Target, a DUF1795 domain-containing protein from Micrococcaceae: MHNPEIEFTLSEHRDARFRLPIPQDWEMDTSGSDKGVFIYMGSEAWGSSRFRPNIVVIQRAYDYRHDNDEDFYREILATDAGLADQLAEYRNIHLSWDTLGEDSAAVLRVSSYRNEEGTPLMLYQWNALRSGLEVNFAITFPTADYSVWADLAYAWAKDFEWTV

Starting nanobody, numbered sequentially along its chain: ELQLVESGGGLVQAGGSLTVSCAASGFTLSRYHMGWSRQAPGKERELVAYIIGAEYIKYEDTVKGRFTISRDNAKNTLYLQMNSLKPEDTAMYYCARLKLVNNGASYWGQGTQVTVSG

All structures and effects described here come from comparing computer predictions, and none is measured.

## Round 1

Problem: What does I52V, in the binder's CDR2, do to the starting design?

Solution: Predicted binding is essentially unchanged. Valine, like isoleucine, rests against target Leu152, so the extra carbon seems dispensable. Binder Tyr56 loses a hydrogen bond to the backbone of target Pro4. The starting design remains the reference, on which the next variant is built.

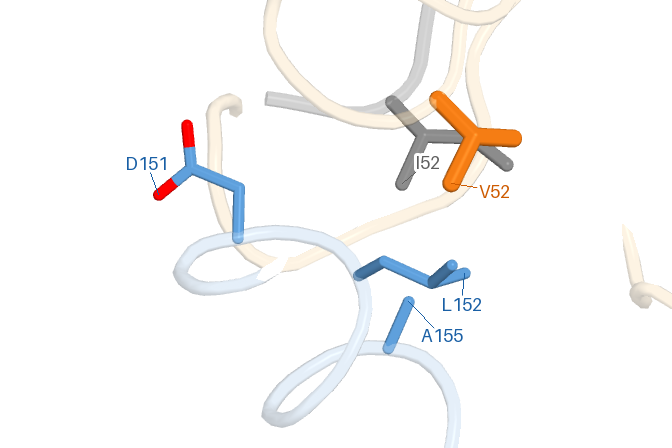
I52V with target Asp151, Leu152 and Ala155, showing the old side chain in gray, the new in orange and target residues in blue. Dashes in these pictures mark polar contacts in a single prediction; the discussion ignores those that don't recur across predictions.

## Round 2

Problem: How does R31H, in CDR1, affect the complex?

Solution: The modelled interaction gets much stronger. His31 gives up arginine's salt bridge to target Asp98, stays against Tyr154 and adds a backbone-to-backbone hydrogen bond with Ala155. The compact ring may let the loop settle closer to that target helix. This variant becomes the reference.

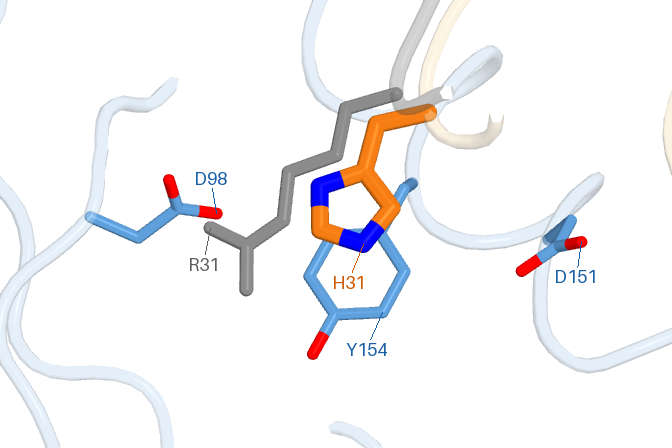
R31H beside target Asp98, Asp151 and Tyr154.

## Round 3

Problem: What follows from H31L/L98W, in CDR1 and CDR3?

Solution: The pair is computed to be highly unfavorable, and the binder cannot be placed reliably. Leu31 removes the ring facing target Tyr154, while Trp98 adds bulk where leucine only grazes target Asp159. Either change could be responsible.

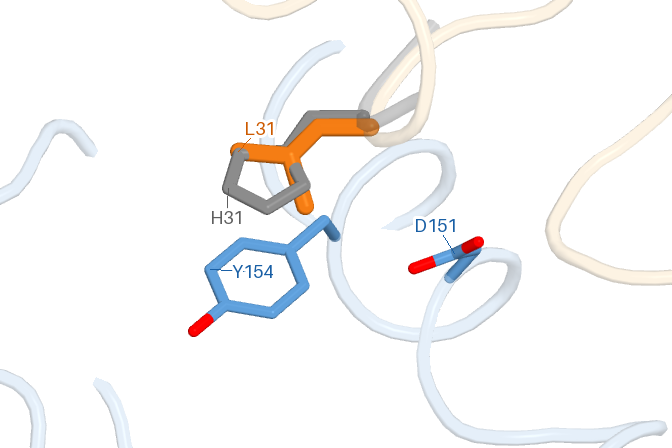
H31L overlaid on the reference pose, near target Asp151 and Tyr154.

## Round 4

Problem: How does H31R/K99R fare, with arginines in CDR1 and CDR3?

Solution: Predicted binding is greatly reduced, with no dependable binding geometry. Losing His31 probably contributes. Yet the starting design has Arg31 and still forms a defined interface, so K99R may also hurt, although Lys99 only brushes target Asp159.

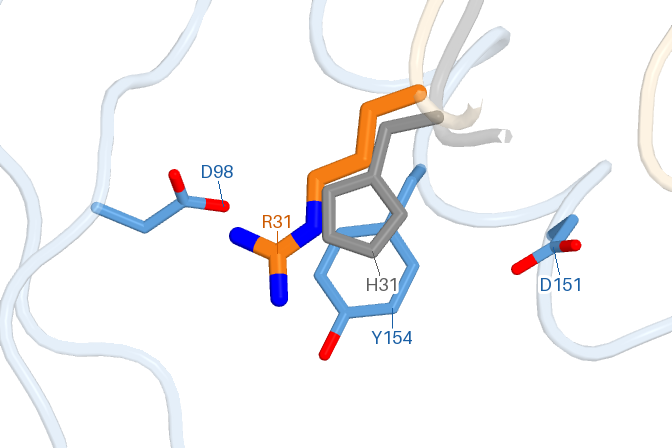
H31R with target Asp98, Asp151 and Tyr154.

## Round 5

Problem: What is the effect of L100M/N102M in CDR3?

Solution: The predicted effect is negative. Met100 keeps leucine's contacts with target Phe8, Pro21, Trp156 and Asp159 and adds Ala155, while Met102 has no lasting partner. Binder Glu55 loses its hydrogen bond to target Ser147, and binder Tyr56 leaves target Pro4, suggesting that the binder shifts.

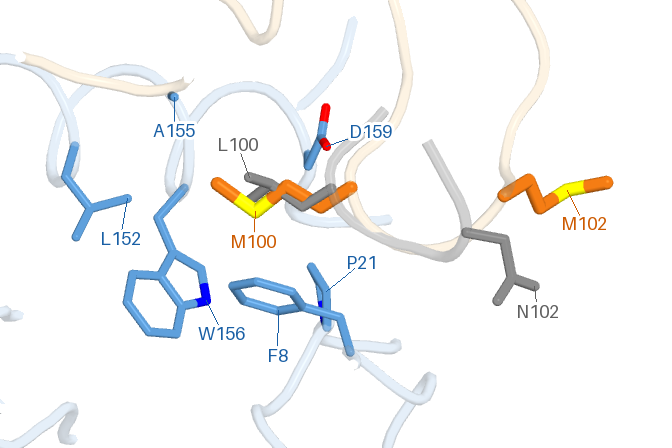
L100M/N102M among target Phe8, Pro21, Ala155, Trp156 and Asp159.

## Round 6

Problem: What happens when L98G removes a CDR3 side chain?

Solution: It is predicted to destabilize the complex severely. Leu98 hardly reaches target Asp159, so it may instead support the loop, which glycine would loosen. Binder Lys99 now meets target Asp159, but CDR2 again loses its hydrogen bond to target Ser147 and its packing against Pro4.

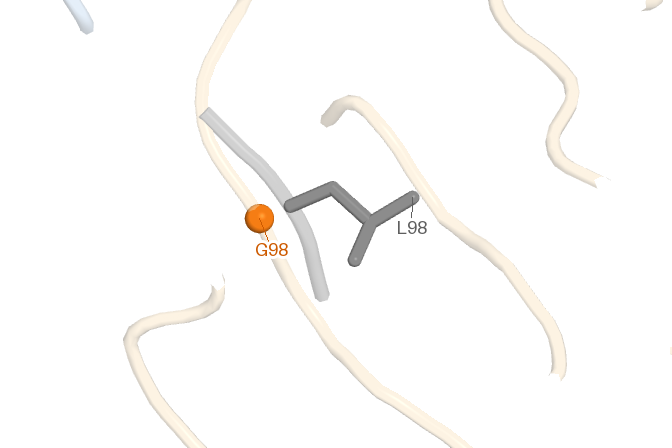
L98G, with no target residue near enough to show.

## Round 7

Problem: How does the CDR2 pair Y50M/I52V compare with the reference?

Solution: The computed effect is about neutral, so the reference stays. Val52 preserves the contact with target Leu152. Met50 makes no consistent contact, but Tyr50 only skims target Ile6, so there is probably little to lose.

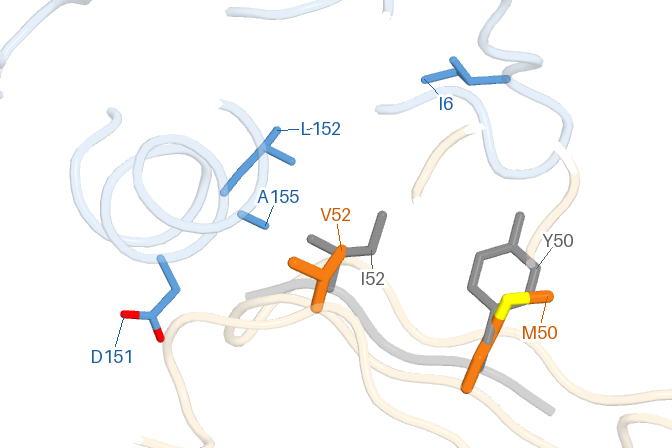
Y50M/I52V near target Ile6, Asp151, Leu152 and Ala155.

## Round 8

Problem: What does L100Y do in CDR3?

Solution: The modelled interaction gets far weaker, and no trustworthy arrangement emerges. Leu100 nestles among target Phe8, Pro21, Trp156 and Asp159, with its backbone hydrogen-bonded to the last. Tyrosine's rigid ring and polar tip probably fit this largely hydrophobic pocket poorly.

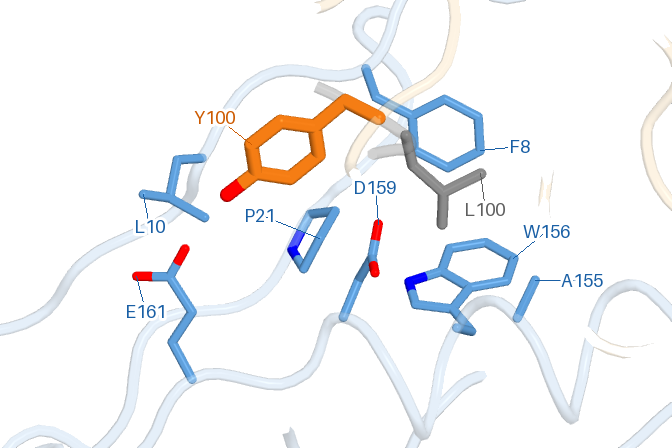
L100Y superimposed on the reference pose, among target Phe8, Pro21, Trp156 and Asp159.

## Round 9

Problem: How does the complex respond to A54G/K58Q in CDR2?

Solution: Predicted binding is sharply reduced. Neutral Gln58 cannot keep lysine's salt bridge to target Glu5, a plausible cause, though Gly54 may also loosen the loop. Elsewhere the binder loses contacts with target Ser147, Leu152 and Pro21 while gaining others with Phe8 and Ala155.

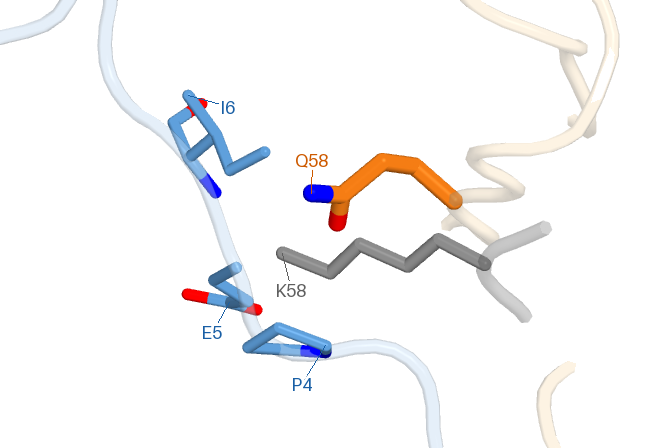
K58Q beside target Pro4, Glu5 and Ile6.

## Round 10

Problem: What comes of H31F/L100V, in CDR1 and CDR3?

Solution: The predicted effect is strongly negative, and the binder's placement is uncertain. Valine may be too short for the pocket at target Trp156, and phenylalanine lacks histidine's polar nitrogens. Their contributions cannot be separated.

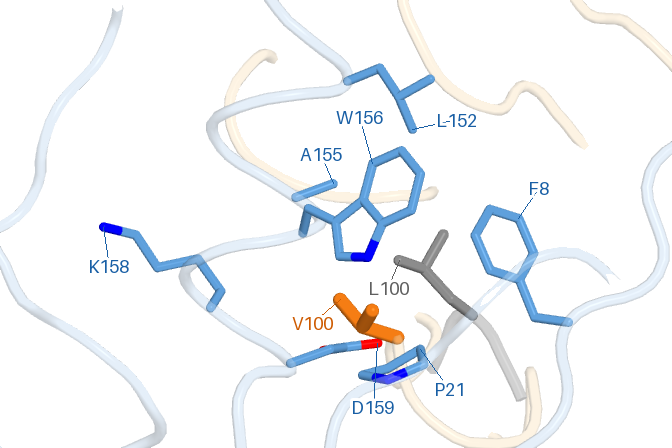
L100V laid over the reference pose, with target Phe8, Pro21, Trp156 and Asp159.

## Round 11

Problem: What do two aromatic changes in CDR1, S30Y/H31F, produce?

Solution: Together they are computed to be very unfavorable. Phe31 still meets target Tyr154 but lacks the backbone bond to Ala155. Tyr30 hydrogen-bonds to target Asp151, which loses its salt bridge with binder framework residue Arg71. New polar contacts from binder Ala54, Lys58 and Lys99 apparently fail to compensate.

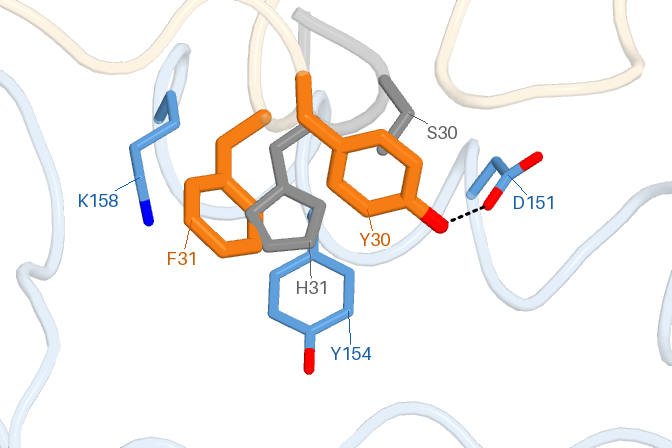
S30Y/H31F with target Asp151, Tyr154 and Lys158.

## Round 12

Problem: How does H31F/E55Y, spanning CDR1 and CDR2, perform?

Solution: The modelled interaction gets weaker. Here Phe31 retains both of histidine's contacts. Tyr55 lies against target Ser147 and Val148 but lacks the hydrogen bonds Glu55 makes to target Asn3 and Ser147, which may explain the decline. Binder Val101 also leaves target Thr9.

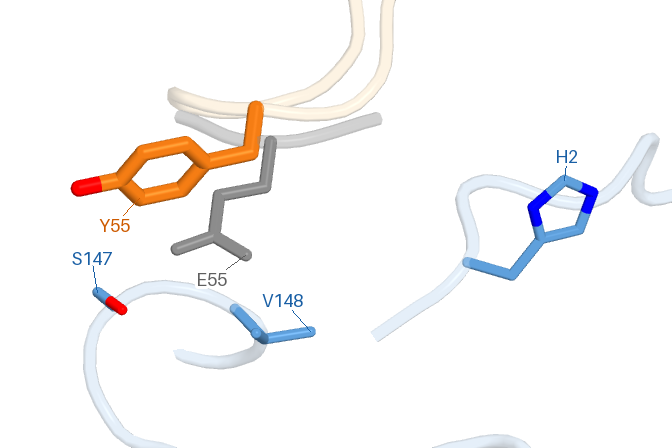
E55Y near target His2, Ser147 and Val148.

## Round 13

Problem: What results from Y56T in CDR2?

Solution: Predicted binding is roughly unchanged, and the reference stands. Tyr56 touches target Pro4, Ile6, Trp46, Val148 and Leu152, whereas threonine holds none of them steadily. The contacts do not explain why this costs so little.

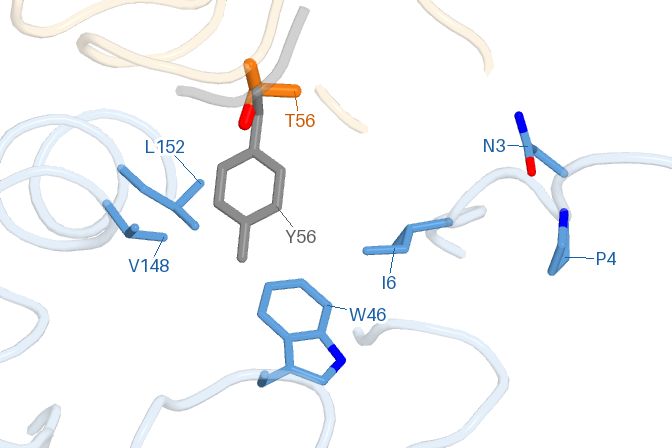
Y56T with target Pro4, Ile6, Trp46, Val148 and Leu152.

## Round 14

Problem: What does G53S/Y56I do in the same loop?

Solution: It is predicted to stabilize the complex and becomes the reference. Ser53 hydrogen-bonds to the backbone of target Ser147 and Val148, using a hydroxyl that glycine lacks. Ile56 keeps hydrophobic contact with target Ile6 and Val148, and binder Leu100 gains target Leu152. The new bonds plausibly help, but neither change is tested alone.

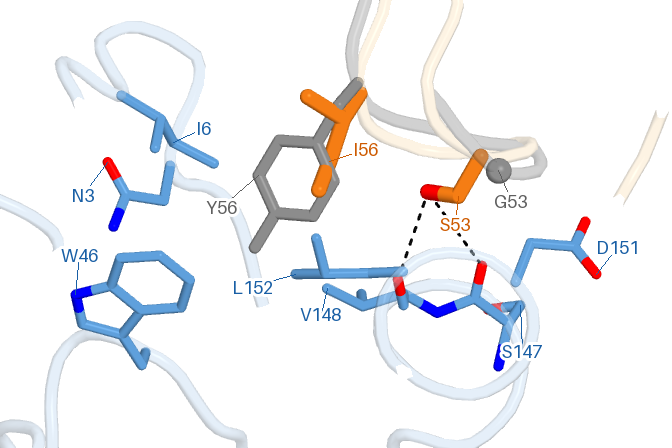
G53S/Y56I among target Ile6, Trp46, Ser147 and Val148.

## Round 15

Problem: How does H31R/V101A, in CDR1 and CDR3, affect this reference?

Solution: Predicted binding is much reduced, leaving no reliable model of the complex. Alanine probably covers less of target Phe8, Thr9, Leu10 and Pro21 than Val101 does. However, Arg31 already compares poorly with histidine, so the share due to V101A is unclear.

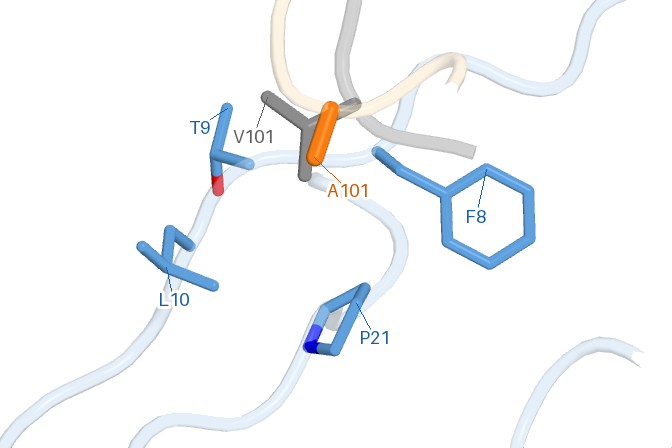
V101A placed on the reference pose, by target Phe8, Thr9, Leu10 and Pro21.

## Round 16

Problem: What is the outcome of S53G/K58R in CDR2?

Solution: The combination is computed to be unfavorable. Gly53 forfeits serine's hydrogen bonds, and binder Leu100 loses target Leu152. Arg58 keeps the positive charge but trades the salt bridge with target Glu5 for hydrogen bonds to target Asn3 and the Pro4 backbone. Both changes may matter.

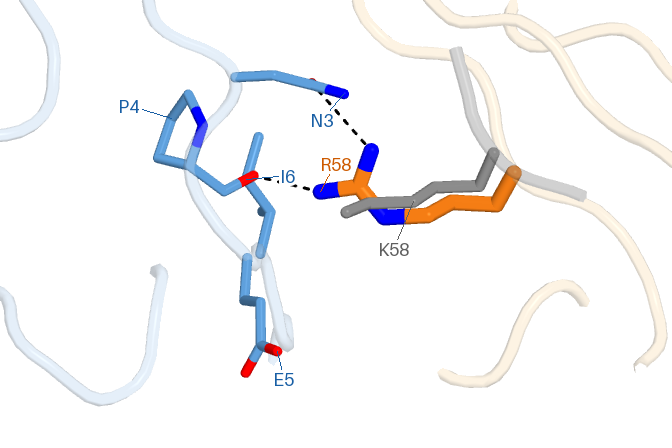
K58R beside target Asn3, Pro4, Glu5 and Ile6.

## Round 17

Problem: What happens when S30R/L100D adds charges to CDR1 and CDR3?

Solution: The changes are predicted to destabilize the complex greatly, and its geometry is unresolved. Asp100 would put a negative charge in a hydrophobic pocket beside target Asp159, a likely penalty. Arg30, replacing a serine that just reaches target Asp151, may contribute.

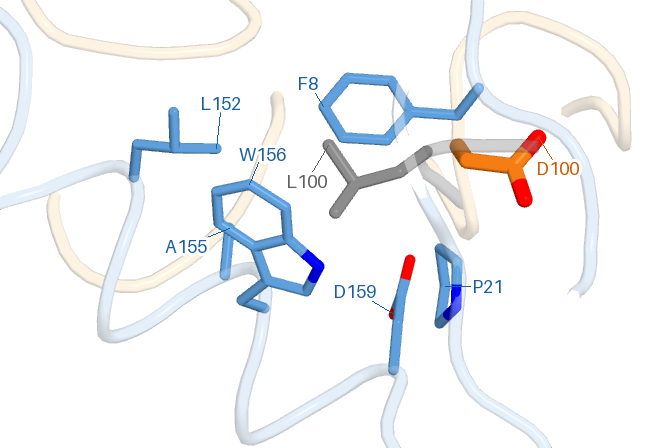
L100D overlaid on the reference pose, among target Phe8, Pro21, Trp156 and Asp159.

## Round 18

Problem: How does T28I/I52M, in CDR1 and CDR2, fare?

Solution: Predicted binding is improved, and both changes are kept. Met52 retains target Leu152 and also reaches Phe8, as suits a longer, flexible hydrophobic chain. Neither Thr28 nor Ile28 engages the target steadily, so Met52 is the likelier contributor, though it is not isolated.

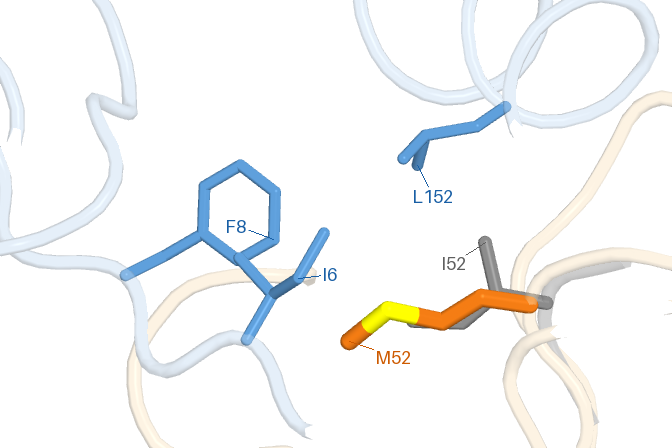
I52M with target Ile6, Phe8 and Leu152.

## What the predictions favor

The best design carries T28I/R31H/I52M/G53S/Y56I, with a confidently modelled interface and predicted binding far better than at the start.

Its sequence: ELQLVESGGGLVQAGGSLTVSCAASGFILSHYHMGWSRQAPGKERELVAYIMSAEIIKYEDTVKGRFTISRDNAKNTLYLQMNSLKPEDTAMYYCARLKLVNNGASYWGQGTQVTVSG

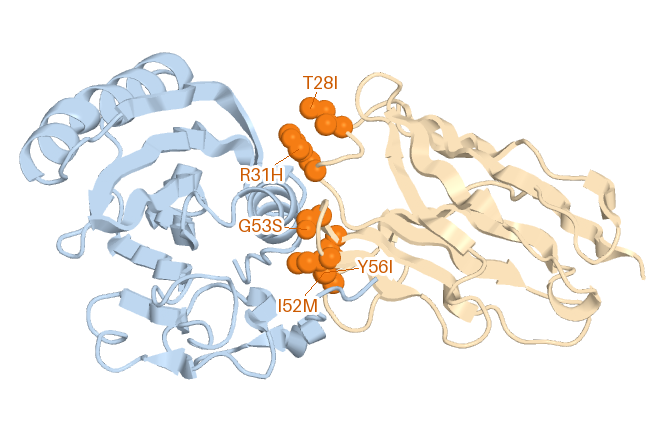
The final complex, with the target pale blue, the binder pale orange and side chains that differ from the start as orange spheres.

In CDR1, the predictions favor His31 against target Tyr154, with its backbone bonded to target Ala155. In CDR3, they favor aliphatic side chains: Leu100 in the pocket around target Phe8 and Trp156, and Val101 along the target strand from Phe8 to Leu10. Binder Leu98 appears important despite its scant contact.

In CDR2, the favored combination is hydrophobic Met52 against target Phe8 and Leu152, a small hydrogen-bond donor in Ser53, and Ile56 at a comparatively tolerant position. Polar pairs complete the interface: binder Glu55, Lys58, Arg71 and Lys99 meet target Ser147, Glu5, Asp151 and Asp159, respectively.

The predictions argue most directly against arginine at binder position 31, glycine at 98 and tyrosine at 100. Evidence from paired changes also discourages other replacements of His31 or Leu100, and disruption of the salt bridges to target Glu5 and Asp151.